# Fitting an antibody Fv to a Romboutsia helix-turn-helix protein

An asparagine on a helix, just ahead of a methionine-rich stretch, is the landmark of this site on the target, a helix-turn-helix protein from Romboutsia.

Target sequence: MGLRILKSKRALFGLTQVKVANMMGMNTKTYNLKENGRVDFSLEEVVKISKVLNLNIKEVNEIFLNLDIEN

The binder is an antibody Fv with a heavy chain (HC) and a light chain (LC).

Starting design: VH: QVQLVQSGAEVKKPGASVKVSCKASGYTFTDYGISWVRQAPGQGLEWMGWIAPYFGTTSYNQKLQGRVTMTTDTSTSTAYMELRSLRSDDTAVYYCARDSPESVGSFEYWGQGTLVTVSS VL: DIVMTQSPDSLAVSLGERATINCKSSQSLYDEDLNRNDLTWYQQKPGQPPKLLIYWADTRASGVPDRFSGSGSGTDFTLTISSLQAEDVAVYYCQSDYDDPYTFGQGTKLEIK

In silico complex, binder last:
Amino acid sequence: MGLRILKSKRALFGLTQVKVANMMGMNTKTYNLKENGRVDFSLEEVVKISKVLNLNIKEVNEIFLNLDIEN
Amino acid sequence: QVQLVQSGAEVKKPGASVKVSCKASGYTFTDYGISWVRQAPGQGLEWMGWIAPYFGTTSYNQKLQGRVTMTTDTSTSTAYMELRSLRSDDTAVYYCARDSPESVGSFEYWGQGTLVTVSS
Amino acid sequence: DIVMTQSPDSLAVSLGERATINCKSSQSLYDEDLNRNDLTWYQQKPGQPPKLLIYWADTRASGVPDRFSGSGSGTDFTLTISSLQAEDVAVYYCQSDYDDPYTFGQGTKLEIK
């Protein structure tokens, strides 16, 4: 569910997986695997992709962390 | 259009360091990674590593044994490669190359090359 | 590290004839998720940097003449020049872009017979 939100955000910004991979400094295959849930994003990578896609903390939690935040 | 213009030839002694620059123009510098590839005289190509300027993320060829540092200055659209503890077998032409829009690791544009000669 | 091995090391071909250069990788370059092979071909003329010819094993880069073609899958790849021109004299390199470190074949020198 969360990674589907990530895909939607990337598409909304008009960014291809290749473009995001270039910006992130990772191989296109590696980015594809991460976006599809085959390989995890590291915390550093979560910070980077959040900056690329202008994600707020609620979106970061919804996409990556899935923490029970009562507020 | 897209141009990568490198600094001039260098002559160095073993044990010294060299820093080669690569000034990019004709595109948004932070949108593409820069790789450094070297070629010893009469030899093939060796990938040294790359830097993605947007965050400054790097990856280096482990065969260089931690002797390489790659940086960028986004205000001047310039990439740098520094190779330390030079040895005679580091004599080569050093190229900067830009990633393609199609794939990280495919190099669409190349600088003119910088000859670095290491001799005692 | 992925080892890239080209054959032959050198090749002499008459003008207008077909030239074929082979490249083998030590592991598969096929990307199942993207349905493509992560193999790139370059041309390098004396005193010049490499020039991108083919990416994804079979796709010509912009401005590359259609006499150049790439084929193959997995570990076995081929660059073909269907009708050799004088300006095609160069060294040709295959390269893996499957994962870093990105590695090149040793090169194939193409000459006019």

Residues are numbered sequentially along each chain, not by an antibody scheme. All structures here are predicted, and every binding outcome is computed from them rather than measured. Each variant is compared with the working design, the best one so far.

## LC D100E

Does the LC D100E variant retain less affinity for the target than the starting design? No, it is predicted to hold more.

The starting design cannot be placed on the target with confidence. Glutamate keeps the negative charge at this CDR-L3 position and adds one methylene of reach, yet it makes no consistent contact with the target, so direct contacts do not explain the gain. The variant becomes the working design.

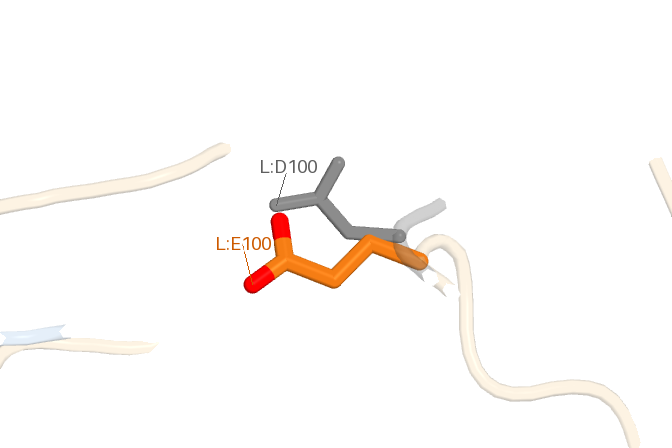
LC D100E, with the old side chain in gray and the new one in orange; target residues, blue in close-ups, are too distant to appear here. Here and below, any dashes link polar atoms that lie close in one sampled model; the description keeps to bonds found in a majority of the models.

## HC D31E

Is binding impaired by HC D31E? Yes, predicted binding is impaired.

In CDR-H1, D31 rests against target K19 and forms a salt bridge with it, and glutamate does both as well. Elsewhere, LC Y98 gains a hydrogen bond to target K29, while LC D33 loses its packing against target R38. The longer acid may keep its partner only by shifting the Fv a little. HC D31 stays.

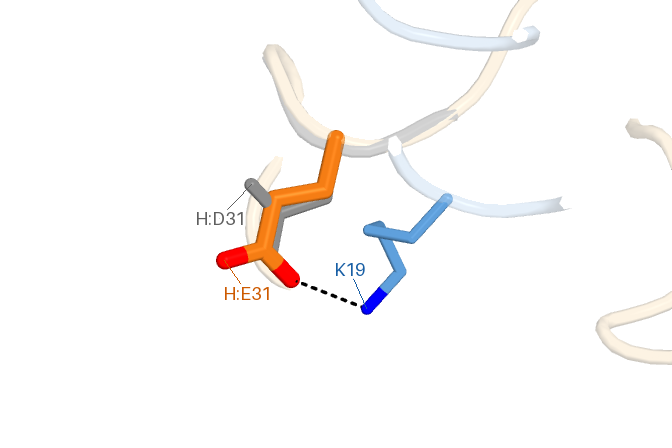
HC D31E beside target K19.

## LC L34H

Does the binder attach better after LC L34H? No, it is expected to attach less well.

L34 in CDR-L1 lies against target N32. Histidine keeps that contact, but neighboring LC D33 no longer packs against target R38. A flat, more polar ring may seat the loop differently from a branched aliphatic side chain. The working design keeps leucine.

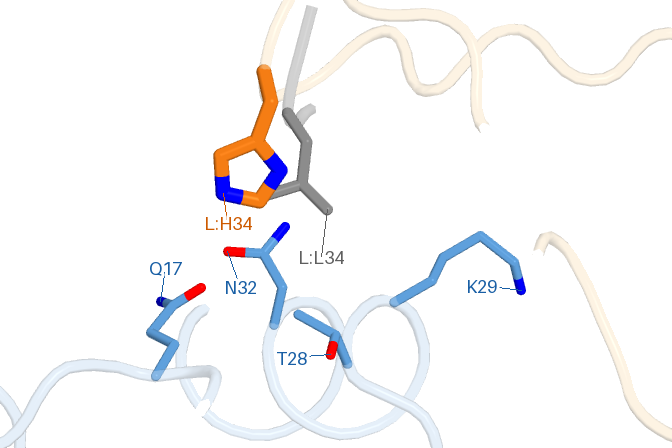
LC L34H with target Q17, T28, K29 and N32.

## LC L34F

Before LC L34F goes on the order sheet, does it hurt binding? Yes, modelled binding suffers.

Like histidine, phenylalanine still meets target N32, and the packing between LC D33 and target R38 is again lost. Since a polar ring and a nonpolar ring fare alike, shape is a likelier cause than polarity. The replacement is dropped.

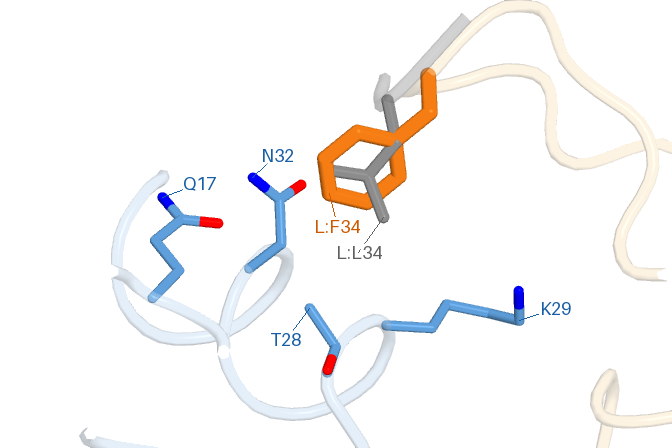
LC L34F with target Q17, T28, K29 and N32.

## HC F55I

Does the HC F55I variant retain less affinity than the working design? Yes, it is predicted to retain far less.

F55 in CDR-H2 nestles against target K48, K51 and V52. Lysines have long hydrocarbon stems, which together with valine can offer a nonpolar bed for an aromatic ring. With isoleucine, no reliable binding arrangement emerges, suggesting that hydrophobicity is not enough without the ring's breadth and reach. F55 stays.

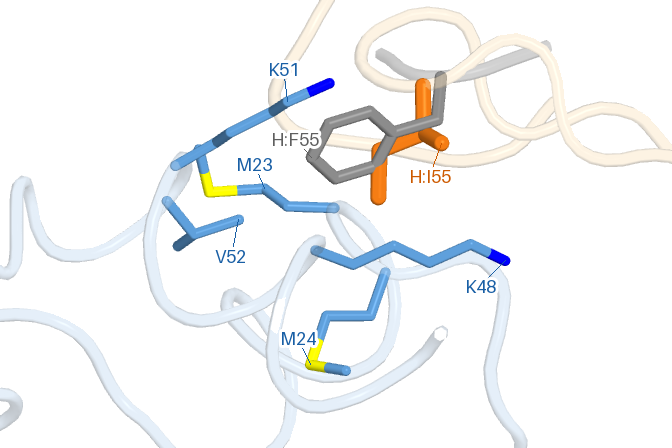
HC F55I with target M23, M24, K48, K51 and V52.

## HC A52I

Is binding impaired by HC A52I? Yes, severely, according to the prediction.

A52 in CDR-H2 only grazes target N22, M23 and G25. With isoleucine there, the Fv has no dependable placement. A light contact can look like room to fill, but this alanine probably occupies a gap too narrow for a branched side chain. The working design is unchanged.

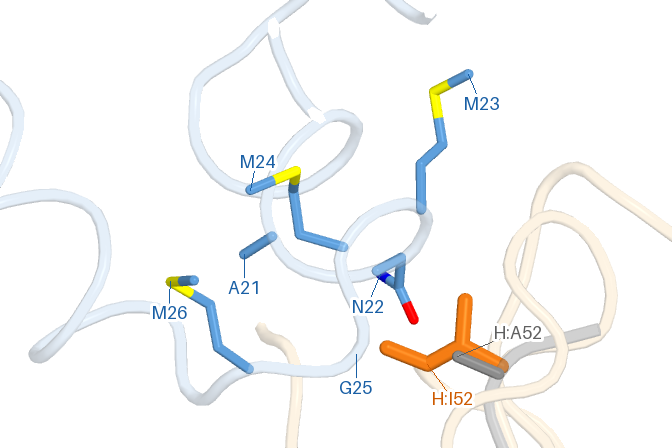
HC A52I, laid onto the earlier design's pose, with target A21, N22, M23, M24, G25 and M26.

## LC R36K

Does the binder attach better after LC R36K? No, its computed attachment is much weaker.

R36 in CDR-L1 just brushes target T28. Lysine preserves the positive charge, yet the modelled complex becomes uncertain. So faint a contact does not explain so large a loss; arginine's guanidinium group may help organize the binder's own loops. R36 is kept.

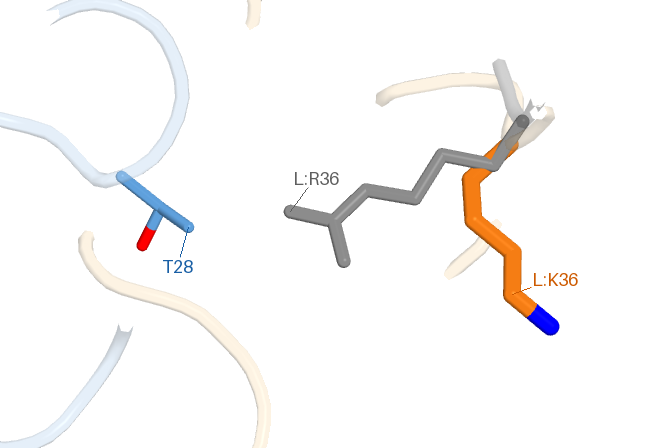
LC R36K near target T28.

## LC Y102V

Would ordering LC Y102V mean giving up binding strength? Yes, predicted binding suffers greatly.

Y102 in CDR-L3 forms a hydrogen bond with target N27. Valine is much shorter and has no polar side-chain group, and the variant cannot be positioned with confidence. Both the lost bond and the space left by the ring could contribute. Tyrosine remains.

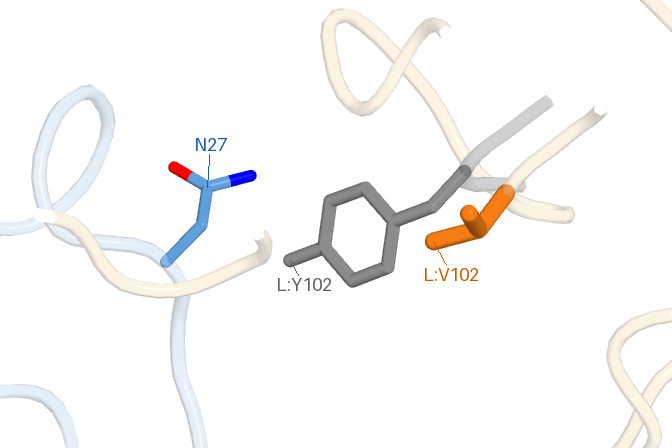
LC Y102V near target N27.

## HC G33K

Does the HC G33K variant retain less affinity than the working design? Yes, its expected affinity is far lower.

G33 in CDR-H1 makes a backbone hydrogen bond to target N22. Having no side chain, glycine lets a partner come close to the main chain. Lysine leaves the complex without a trustworthy arrangement, plausibly because its long, charged side chain blocks that approach. Glycine stays.

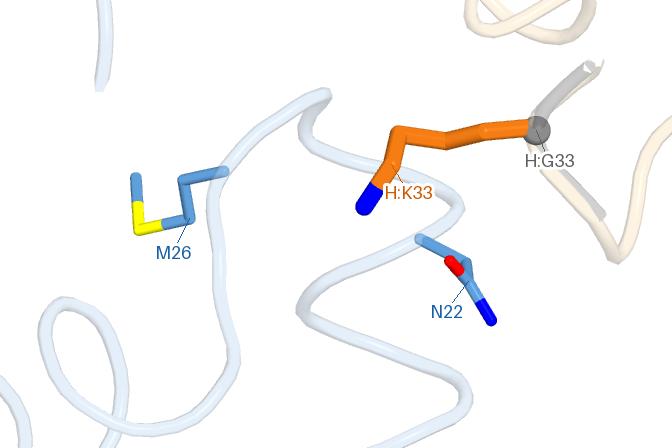
HC G33K with target N22 and M26.

## HC Y54A

Is binding impaired by HC Y54A? Yes, the predicted impairment is large.

Y54 in CDR-H2 leans on target M23, whose flexible, sulfur-containing side chain pairs well with aromatic rings. Alanine removes the ring, and no convincing placement remains. As at HC position 55, a broad aromatic surface seems to matter. The replacement is set aside.

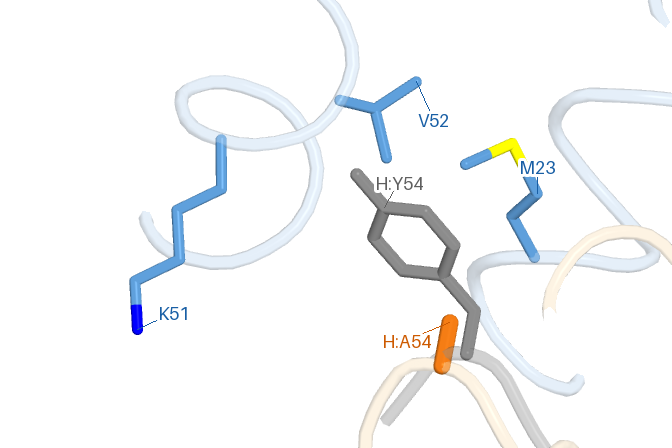
HC Y54A with target M23, K51 and V52.

## HC P101D

Does the binder attach better after HC P101D? Yes, it is predicted to attach better.

At this CDR-H3 position, proline and aspartate both make only glancing contact with target V18. The difference appears elsewhere, as HC Y32 now packs against target K19. Releasing proline's backbone constraint may let the loops settle, and an acid may suit this lysine-rich site. HC P101D joins LC D100E in the working design.

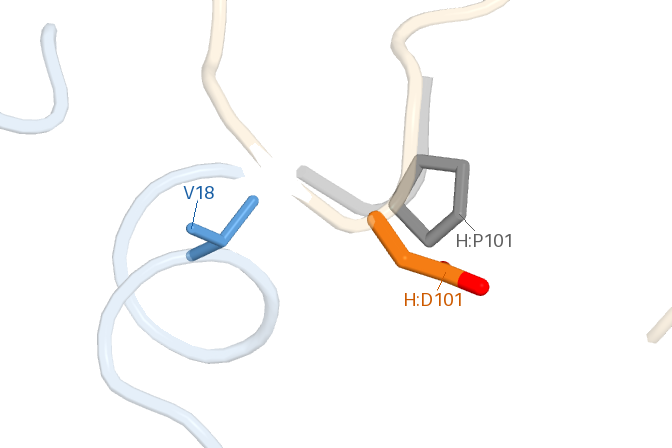
HC P101D near target V18.

## HC D99N

Before HC D99N is ordered, does it hurt binding? No, it is computed to help.

D99 in CDR-H3 sits against target N22, whereas asparagine forms a hydrogen bond with it. The two side chains are nearly the same size, but an amide can donate hydrogen bonds as well as accept them, which probably makes it a better match for the target's asparagine. HC D99N is carried forward.

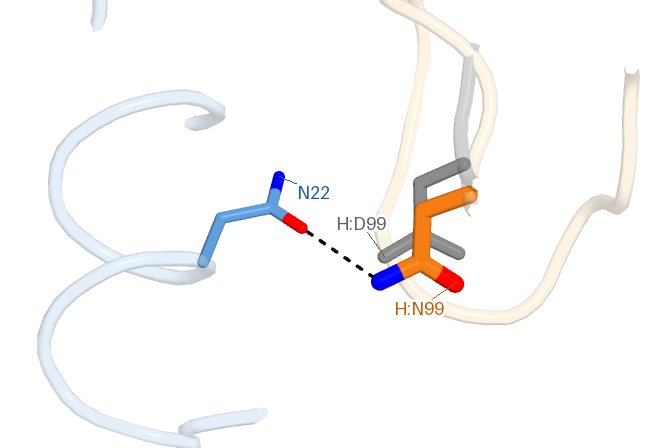
HC D99N beside target N22.

## LC D31K

Does the LC D31K variant retain less affinity than the working design? Yes, much less in the prediction.

LC D31, in CDR-L1, lies against target K29. Lysine keeps the contact but puts one positive charge beside another, and LC D33 loses its packing against target R38. Repulsion that displaces the loop is a likely explanation. The aspartate stays.

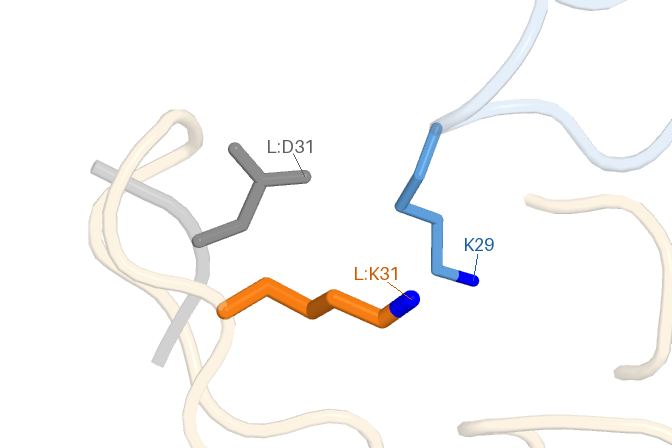
LC D31K beside target K29.

## LC D33Y

Is binding impaired by LC D33Y? No, predicted binding is roughly preserved.

D33 in CDR-L1 both packs against target R38 and forms a salt bridge with it. Tyrosine gives up the salt bridge but lies against target L33 as well as R38, so wider packing may offset the lost charge pair. With no clear gain, the working design keeps aspartate.

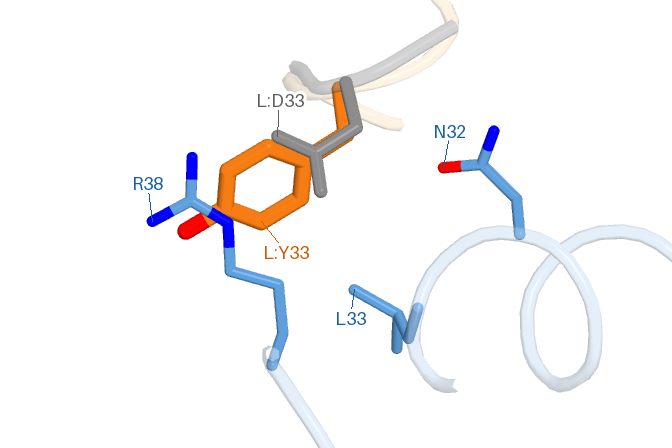
LC D33Y with target N32, L33 and R38.

## HC A52V

Does the binder attach better after HC A52V? No, it is expected to attach far less well.

Where alanine skims the surface, valine presses on target M23 and G25. HC Y32 gains packing against target N22, and HC F55 against target M23, but HC T57 loses its packing against target G25. Added contacts need not mean a better fit. Together with the isoleucine result, this suggests that branched bulk pushes CDR-H2 out of its preferred seat. Alanine is kept.

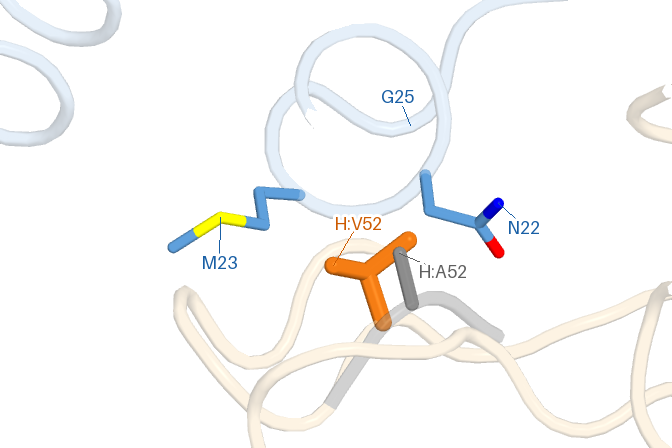
HC A52V with target N22, M23 and G25.

## The resulting design

The best design overall carries LC D100E and HC D99N/P101D. It is predicted to bind far better than the starting design, and its interface is modelled with confidence.

Final sequence: VH: QVQLVQSGAEVKKPGASVKVSCKASGYTFTDYGISWVRQAPGQGLEWMGWIAPYFGTTSYNQKLQGRVTMTTDTSTSTAYMELRSLRSDDTAVYYCARNSDESVGSFEYWGQGTLVTVSS VL: DIVMTQSPDSLAVSLGERATINCKSSQSLYDEDLNRNDLTWYQQKPGQPPKLLIYWADTRASGVPDRFSGSGSGTDFTLTISSLQAEDVAVYYCQSDYDEPYTFGQGTKLEIK

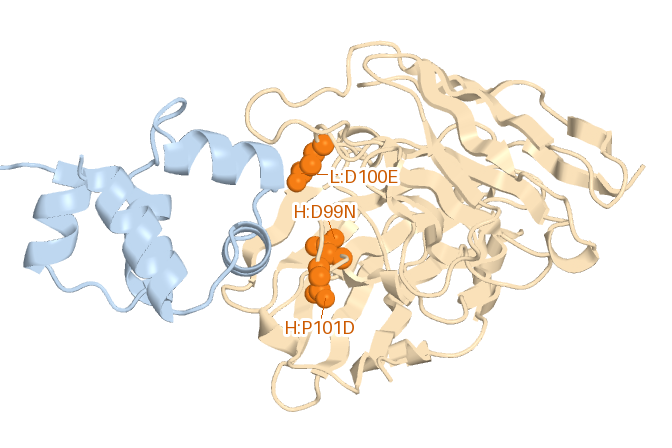
The whole complex, with the target in pale blue, the binder in pale orange, and the side chains of LC D100E and HC D99N/P101D as orange spheres.

## What this target wants from a binder

Around target N22, the predictions favor close polar contact: glycine at HC 33 for its backbone hydrogen bond, and an amide at HC 99. HC W50 and V104 also pack here, though neither is tested by replacement. Nearby, target N27 is served by the hydrogen bond from LC Y102.

Over target M23, K48, K51 and V52, they favor aromatic rings at HC 54 and 55, with a small alanine at HC 52. The target's other basic residues are met by acids: HC D31 at K19, LC D31 and D99 at K29, and LC D33 at R38, where tyrosine does about as well. Leucine is preferred at LC 34, against target N32. LC E100, LC R36 and HC D101 are also favored, despite little or no direct contact.

The predictions argue against adding bulk at HC 33 or 52, removing the rings at HC 54, HC 55 or LC 102, putting a ring at LC 34, and facing target K29 with a positive charge. Even replacements that keep the charge, such as HC D31E and LC R36K, can cost predicted affinity.